The target was a DNA-binding transcriptional regulator of the ArsR family, from Actinomycetes.

Target sequence: MGRHEETWLPQPELDEIDVGTVLQSLADPMRLRIVRLLDEVGESTCTALDLPVKISTVSHHMNQLRHNGLVSTRLLGASRPSRLRRADLERRFPGLLDAIIKAAPPRPAATHQAEPDPPPRGAAAAPHGVA

Starting minibinder sequence: GFERALRRIERRLRVAERRSRESPRLRRIYEFTLEQYRLLRARVASPEGISRADFDNAIDHLDDQLDFFFSRYRKHRRRVRRERGEGPEAAAAR

Backbone model:
Amino acid sequence: MGRHEETWLPQPELDEIDVGTVLQSLADPMRLRIVRLLDEVGESTCTALDLPVKISTVSHHMNQLRHNGLVSTRLLGASRPSRLRRADLERRFPGLLDAIIKAAPPRPAATHQAEPDPPPRGAAAAPHGVA
Amino acid sequence: GFERALRRIERRLRVAERRSRESPRLRRIYEFTLEQYRLLRARVASPEGISRADFDNAIDHLDDQLDFFFSRYRKHRRRVRRERGEGPEAAAAR
């Protein structure tokens, strides 16, 4: 029986995430938009977020979010879907992510949505392509 | 073409290997990146080969993983220096 094993890109341990880094990451308007979209859709690739900039720009910001501990990214074939580390960030900084998201202006609903499985760790809807 | 990019990645991996000896966490990040590199080399060597686009994507991913490794390494070094009293805060306290 073939088993699909989920592979996650390396990311900071929980105690390696500084609040200053989180705040600096989310001060960037594009990264805040990405975080809000991931909060709405659960998991997405850069392409599927359908942002009005180059995919390479979205990919750069997603990589920064991962390096700074705000998102997790898994390998799925040629695809690299990402999701918020919401439970981890809530554990590390209770209430912080929610406060920042709520303070941002409302956004139109995303027109694309991956269908996430409910997460046990690592289960996700089929991702769409990457740049 | 592909060999120039592969040699560049190899040089970065050799540095990462030496640095990875400083902690089990750095070693795990290095080993993950090394495995992805080995998979790419196997694909390049296969009779089917690899498209330029897929190769360039794989190289970009390896560079990103190495960037993460070295970012973690720098934080590791700052922690070690701070614990030995060699950081800017210790210098200012003199």
């Amino acid at each position: 029986m073939g088993r699909h094993e989920e592979t996650w890109l390396p990311q900071p341990e929980l105690d390696e995430i500084d609040v200053g880094t989180v705040l600096q990451s989310l001060a960037d308007p594009m990264r805040l938009r990405i975080v809000r979209l991931l909060d709405e859709v659960g998991e997405s690739t850069c392409t599927a977020l359908d942002l009005p900039v180059k995919i390479s720009t979205v990919s750069h910001h997603m990589n920064q979010l991962r390096h700074n501990g705000l998102v997790s990214t898994r390998l799925l074939g040629a695809s690299r879907p990402s999701r918020l580390r919401r439970a981890d960030l809530e554990r590390r900084f209770p209430g912080l992510l929610d406060a920042i998201i709520k303070a941002a202006p409302p956004r139109p609903a995303a027109t694309h949505q991956a269908e996430p499985d409910p997460p046990p760790r690592g289960a996700a809807a089929a991702p769409h392509g990457v740049a | 073409g592909f060999e120039r990019a592969l040699r560049r990645i190899e040089r970065r991996l050799r540095v990462a290997e030496r640095r990875s000896r400083e902690s089990p966490r750095l070693r795990r990040i290095y080993e993950f990146t090394l495995e992805q590199y080995r998979l790419l080399r196997a694909r390049v060597a296969s009779p089917e080969g690899i498209s330029r686009a897929d190769f360039d994507n794989a190289i970009d991913h390896l560079d990103d993983q190495l960037d993460f490794f070295f970012s973690r390494y720098r934080k590791h070094r700052r922690r070690v220096r701070r614990e030995r009293g060699e950081g800017p805060e210790a210098a200012a306290a003199r």

All structures and outcomes described here were computed, and none was confirmed by experiment.

Round 1 changed binder Phe68 to Gln, and the variant's affinity for the target was estimated to be much lower than that of the starting design, which remained the reference. From helix 3, the phenyl ring had rested against target Pro10, Gln11, Pro12 and His67. With glutamine, no reliable binding arrangement emerged, suggesting that a flexible polar amide was a poor substitute for that broad, flat surface.

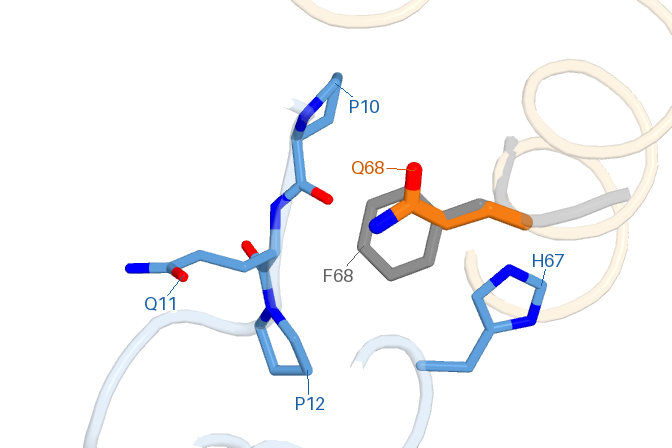
Binder Phe68 to Gln is overlaid on the reference pose beside target Pro10, Gln11, Pro12 and His67, with the old side chain gray, the new one orange and target residues blue. Here and below, any dashes link polar atoms that lie close in one sampled model; the description keeps to bonds found in a majority of the models.

Round 2 changed binder Phe68 to Leu, and the predicted hold on the target was much weaker. Leucine kept the position hydrophobic, yet the binder could not be placed with confidence. The target's two prolines and histidine probably called for the size and shape of an aromatic ring.

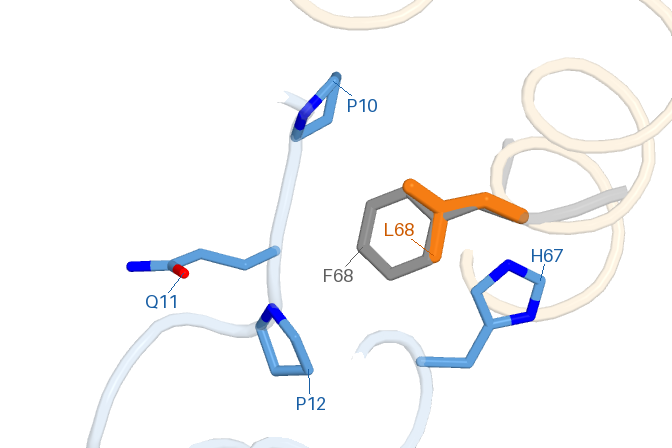
Binder Phe68 to Leu is overlaid on the reference pose beside target Pro10, Gln11, Pro12 and His67.

Round 3 made two binder replacements, Arg72 to Leu and Arg79 to Ser, and the computed effect was a looser hold. Arg72 had formed a salt bridge from helix 3 to target Glu16, which leucine only grazed. Position 79 had no stable contact before or after, while binder Lys75 gained a hydrogen bond to the Glu16 backbone. The lost bridge was a plausible cause, but the two replacements were not separated.

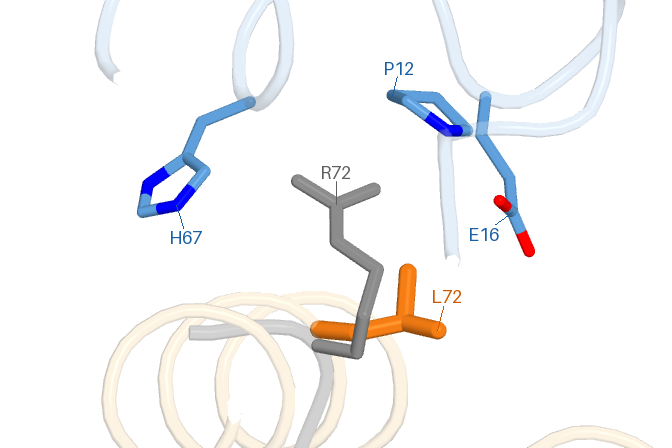
Binder Arg72 to Leu is shown with target Pro12, Glu16 and His67.

Round 4 combined binder Asp64 to Phe with Arg72 to Gly, and estimated affinity fell far below that of the reference. Asp64, on helix 3, had lain against target Asn63 and His67, with a salt bridge to Arg66 and a hydrogen bond to His67. The variant had no dependable pose. Losing two charged partners, adding bulk at a polar site or putting glycine in a helix could each have contributed.

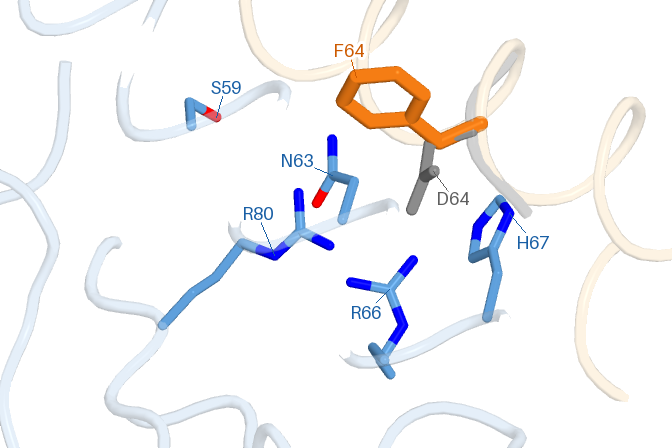
Binder Asp64 to Phe is overlaid on the reference pose among target Ser59, Asn63, Arg66, His67 and Arg80.

Round 5 changed binder Arg72 to Lys, and the modelled hold was much weaker. Lysine could in principle have kept the salt bridge to target Glu16, but no convincing complex was predicted. Positive charge alone appeared insufficient at this position.

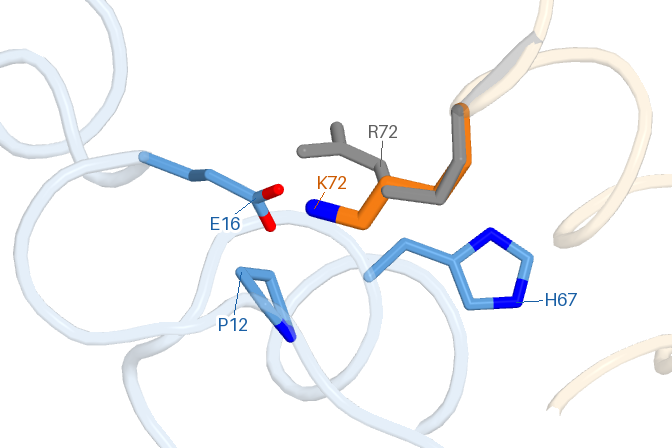
Binder Arg72 to Lys is overlaid on the reference pose near target Pro12, Glu16 and His67.

Round 6 paired binder Arg25 to Met with Arg79 to Gln, and the predicted effect was a looser hold. From helix 2, Arg25 had made salt bridges to target Glu13 and Glu16 and a hydrogen bond to the Gln11 backbone, whereas methionine merely brushed Glu16. Position 79 again had no lasting contact, and binder Asp64 gained a hydrogen bond to target Asn63. The lost polar network may have mattered, though neither replacement was tested alone.

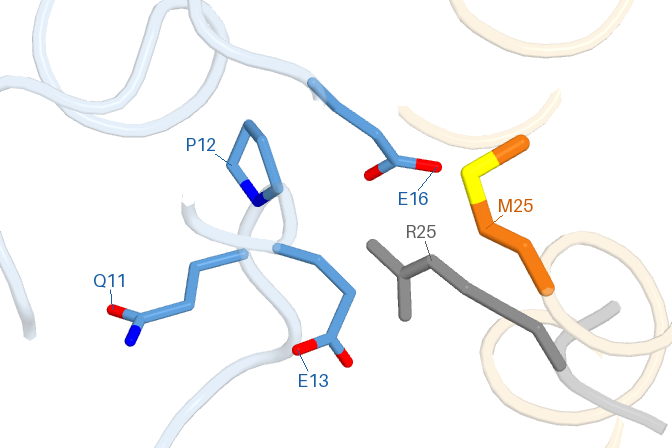
Binder Arg25 to Met is shown with target Gln11, Pro12, Glu13 and Glu16.

Round 7 changed binder Phe32 to Ile and Phe68 to Thr, and affinity was estimated to be much lower than the reference's. Phe32, on helix 2, had covered target Thr7, Leu9 and Pro10, next to the stretch of loop under Phe68. With both rings exchanged for smaller, branched side chains, the binder's placement became uncertain. The earlier results at position 68 suggested that losing that ring could have been enough.

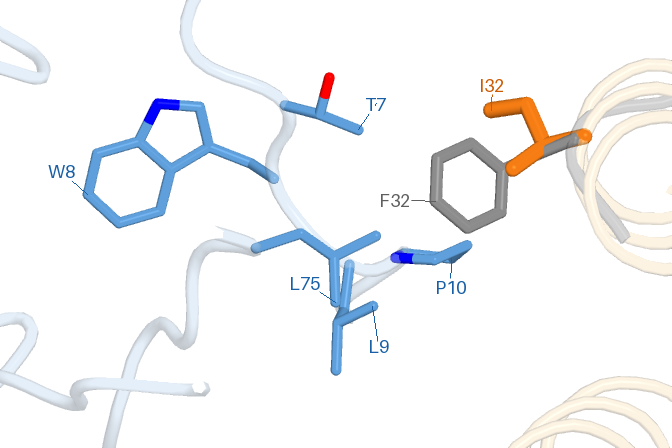
Binder Phe32 to Ile is overlaid on the reference pose beside target Thr7, Trp8, Leu9, Pro10 and Leu75.

Round 8 joined binder Phe32 to Ile with Asn57 to Asp, and the computed hold was much weaker. No trustworthy pose was found, even with Phe68 intact. Asn57, on helix 3, had made no consistent contact, which pointed toward the missing ring at position 32, although the added negative charge could not be ruled out.

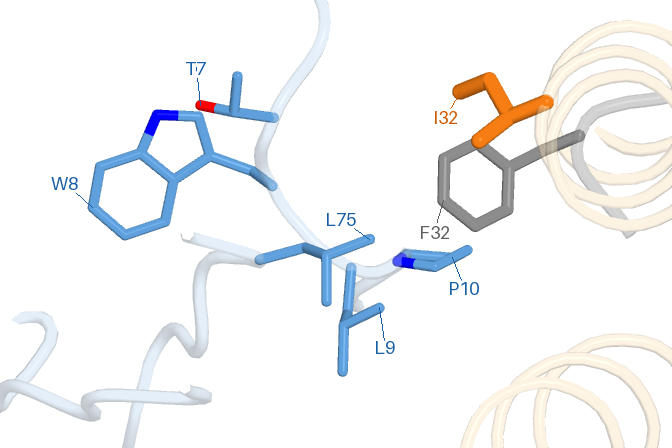
Binder Phe32 to Ile is shown with target Thr7, Trp8, Leu9, Pro10 and Leu75.

Round 9 changed binder Gln36 to Ile, and the modelled effect was a far looser hold. The glutamine, on helix 2, had only skimmed target Leu75. Isoleucine instead lay against target Pro29 and Met30, with the binder in a different pose. A new hydrophobic spot at the edge of the interface may have encouraged this less favorable arrangement.

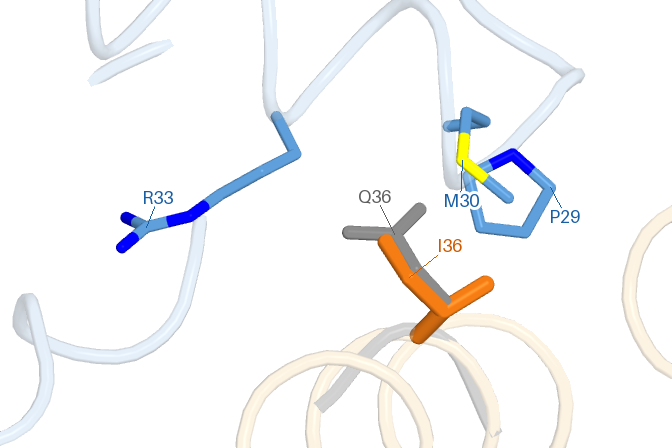
Binder Gln36 to Ile is shown near target Pro29, Met30 and Arg33, with the earlier binder overlaid on the new pose.

Round 10 combined binder Phe32 to Ile with Asp64 to Glu, and estimated affinity was far below that of the reference. The binder could not be reliably positioned. Glutamate kept the charge that had paired with target Arg66, but its extra length may have spoiled the fit. All three variants carrying Ile32 fared badly, yet each had a second replacement, so the case for Phe32 remained indirect.

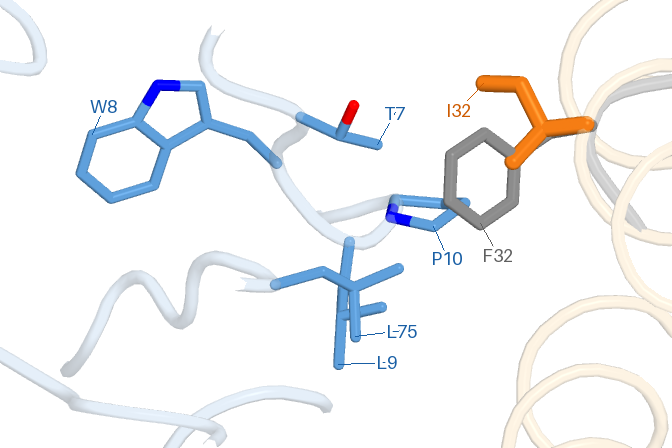
Binder Phe32 to Ile is overlaid on the reference pose near target Thr7, Trp8, Leu9, Pro10 and Leu75.

Round 11 changed binder Arg72 to Met, and the predicted hold was stronger. The pose shifted, and the salt bridge to target Glu16 gave way to packing against Pro12. An unbranched, flexible, uncharged side chain may have settled onto this surface more readily than branched leucine or charged lysine. The bridge thus appeared dispensable, and Met72 was carried forward in the new reference.

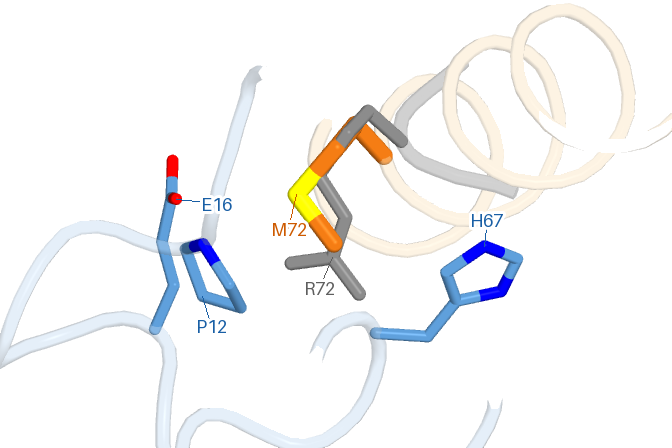
Binder Arg72 to Met is shown with target Pro12, Glu16 and His67.

Round 12 changed binder His61 to Leu, and the computed effect was a tighter hold. The histidine, on helix 3, had leaned on target Arg80 and hydrogen-bonded to it. In a shifted pose, leucine still met Arg80 and also reached target Leu9 and the strand residue Leu75, while binder Asn57 gained a hydrogen bond to Arg80. The benefit probably came from adding hydrophobic contact while Arg80 kept a polar partner. Leu61 joined Met72 in the reference.

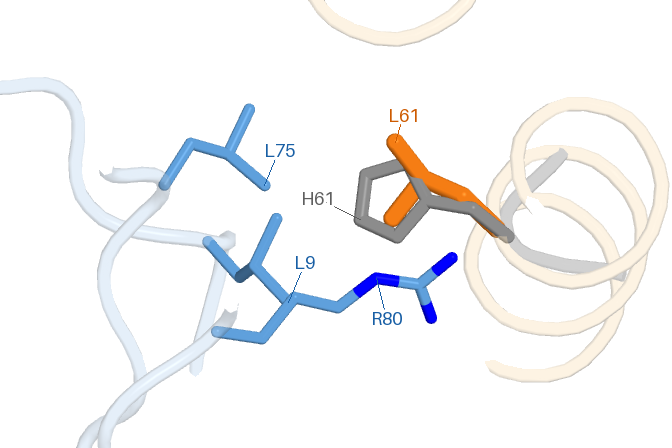
Binder His61 to Leu is shown with target Leu9, Leu75 and Arg80, with the earlier binder overlaid on the new pose.

Round 13 changed binder Glu10 to Asp, and affinity was estimated to be close to that of the reference. Neither acid made a stable target contact from this site on helix 1, consistent with side-chain length mattering little there. The replacement was not kept.

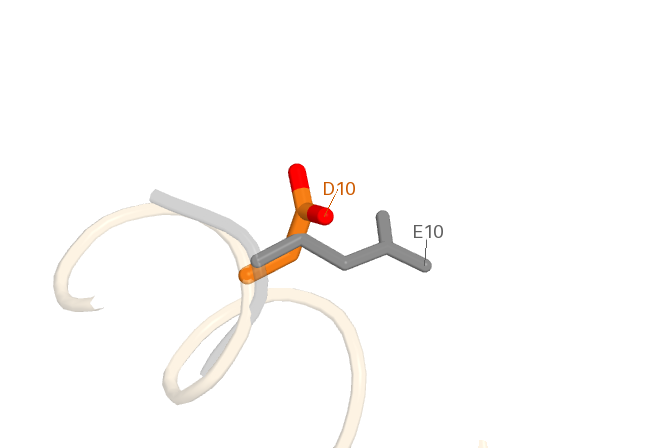
Binder Glu10 to Asp is shown with no target residue near enough to draw.

Round 14 changed binder Lys75 to Asn, and the modelled hold was essentially unchanged. Lysine had made only glancing contact with target Glu16 from helix 3, and the shorter asparagine made none that persisted. There seemed to be little to lose, and the reference kept Lys75.

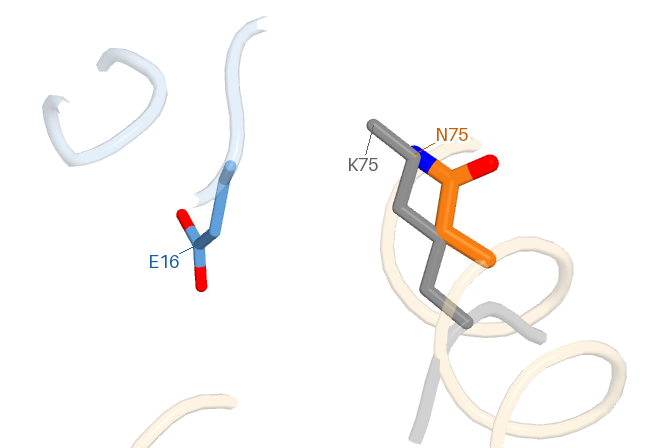
Binder Lys75 to Asn is shown with target Glu16.

Round 15 changed binder Asp64 to Gly, and the predicted effect was a looser hold. Glycine hydrogen-bonded to target His67 through its backbone, but the salt bridge to Arg66 and the packing against Asn63 were gone. This single replacement supported a role for the carboxylate, although glycine may also have made the helix less stable.

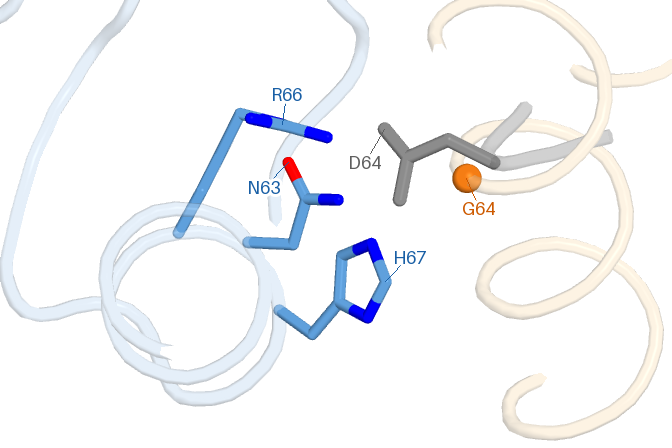
Binder Asp64 to Gly is shown with target Asn63, Arg66 and His67.

Round 16 paired binder Asn57 to Tyr with Met72 to Lys, and estimated affinity was much lower than the reference's. Asn57 had hydrogen-bonded to the backbone of target Ala78 and, through both side chain and backbone, to Arg80. In a shifted pose, tyrosine lay against Arg80 and hydrogen-bonded to it but lost Ala78. Met72 rested on target Glu16 in this reference, and lysine kept that contact and added a salt bridge. Either replacement could have been responsible, since tyrosine altered a compact polar network and Lys72 had already fared poorly alone.

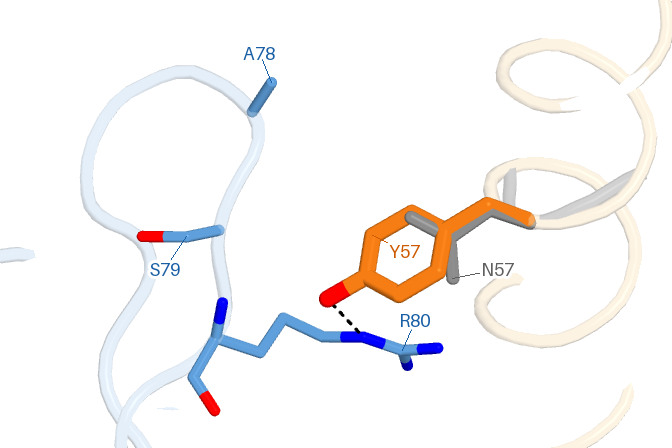
Binder Asn57 to Tyr is shown with target Ala78, Ser79 and Arg80, with the earlier binder overlaid on the new pose.

Round 17 changed binder Leu61 to Ile and Phe68 to Tyr, and the computed hold was about the same. Tyrosine preserved the packing against target Pro10, Gln11, Pro12 and His67, in keeping with a preference for an aromatic ring. Isoleucine retained target Arg80 but lost Leu9 and Leu75, and binder Met72 came away from Glu16. The contacts did not explain why these losses cost so little. Neither replacement was carried forward.

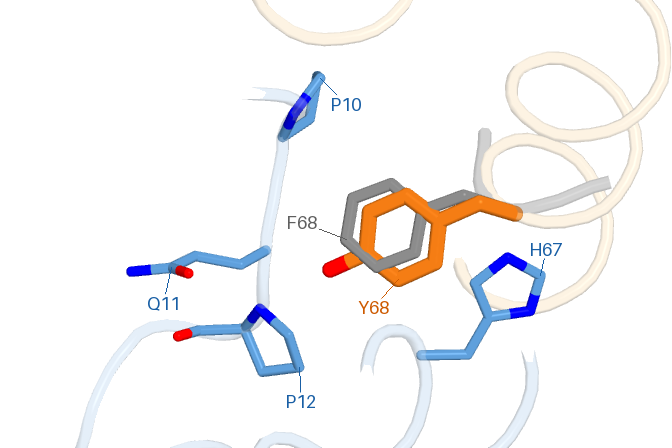
Binder Phe68 to Tyr is shown with target Pro10, Gln11, Pro12 and His67.

Round 18 combined binder Arg25 to Met with Gln65 to Leu, and the modelled effect was a tighter hold. Methionine again gave up the bonds to target Gln11, Glu13 and Glu16, keeping only a light touch on Glu16. On helix 3, Gln65 had scarcely reached target Leu9, whereas leucine settled against Pro10 as the pose shifted. The new nonpolar contact may have outweighed the polar losses, but neither replacement was isolated, and the reference had changed since round 6. Both were kept.

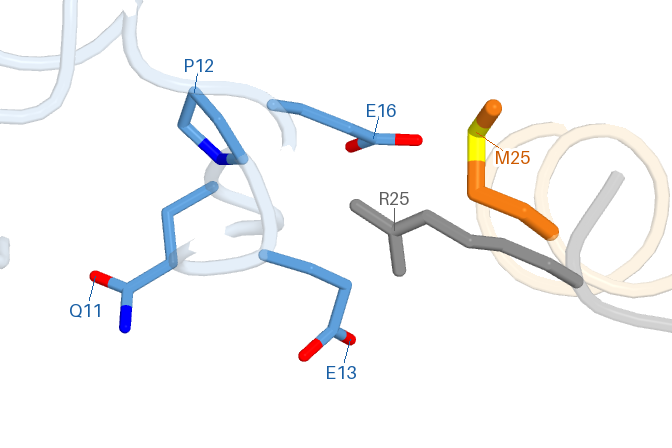
Binder Arg25 to Met is shown beside target Gln11, Pro12, Glu13 and Glu16.

The round 18 variant was the best design overall, carrying Arg25 to Met, His61 to Leu, Gln65 to Leu and Arg72 to Met. Its interface was modelled with confidence, and its predicted hold was far stronger than that of the starting design.

Final binder sequence: GFERALRRIERRLRVAERRSRESPMLRRIYEFTLEQYRLLRARVASPEGISRADFDNAIDLLDDLLDFFFSMYRKHRRRVRRERGEGPEAAAAR

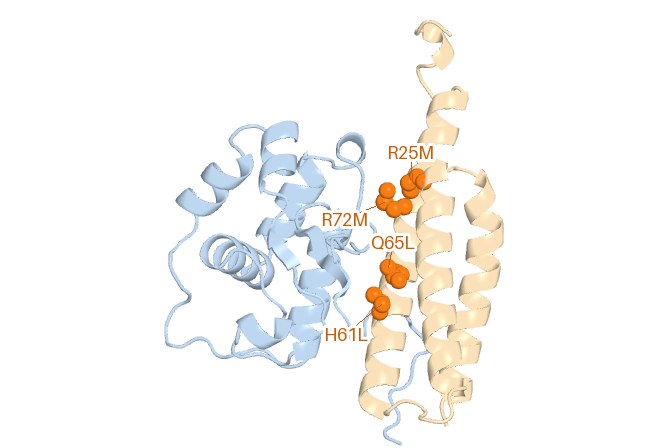
The whole final complex is shown with the target pale blue, the binder pale orange and the side chains that differ from the start as orange spheres.

The predictions favored a binder that covered the target's loop from Thr7 to Pro12 with aromatic and other nonpolar side chains. The clearest need was a ring at binder position 68, where phenylalanine served and tyrosine was tolerated alongside another replacement. Binder Phe32, Ile29 and Leu65 completed the cover around target Pro10, though none was tested alone. Leucine was preferred to histidine at position 61, facing target Leu9, Leu75 and Arg80, and methionine was preferred to arginine or lysine at position 72, despite the nearby acidic Glu16.

Around that core, the predictions favored short polar side chains: binder Asp64 against target Asn63, Arg66 and His67 and, less certainly, binder Asn57 against target Ala78 and Arg80. In the final model, binder Asp60 also formed a salt bridge with target Arg80, while binder Arg79 and Lys75 engaged target Glu16 through a salt bridge and a backbone hydrogen bond, respectively. The changes to avoid were a nonaromatic residue at binder position 68 and probably at 32, removal of the Asp64 side chain, lysine at 72 and isoleucine at 36. Every predicted gain came with new nonpolar packing on the target's Leu9 to Pro12 stretch, even where salt bridges were given up.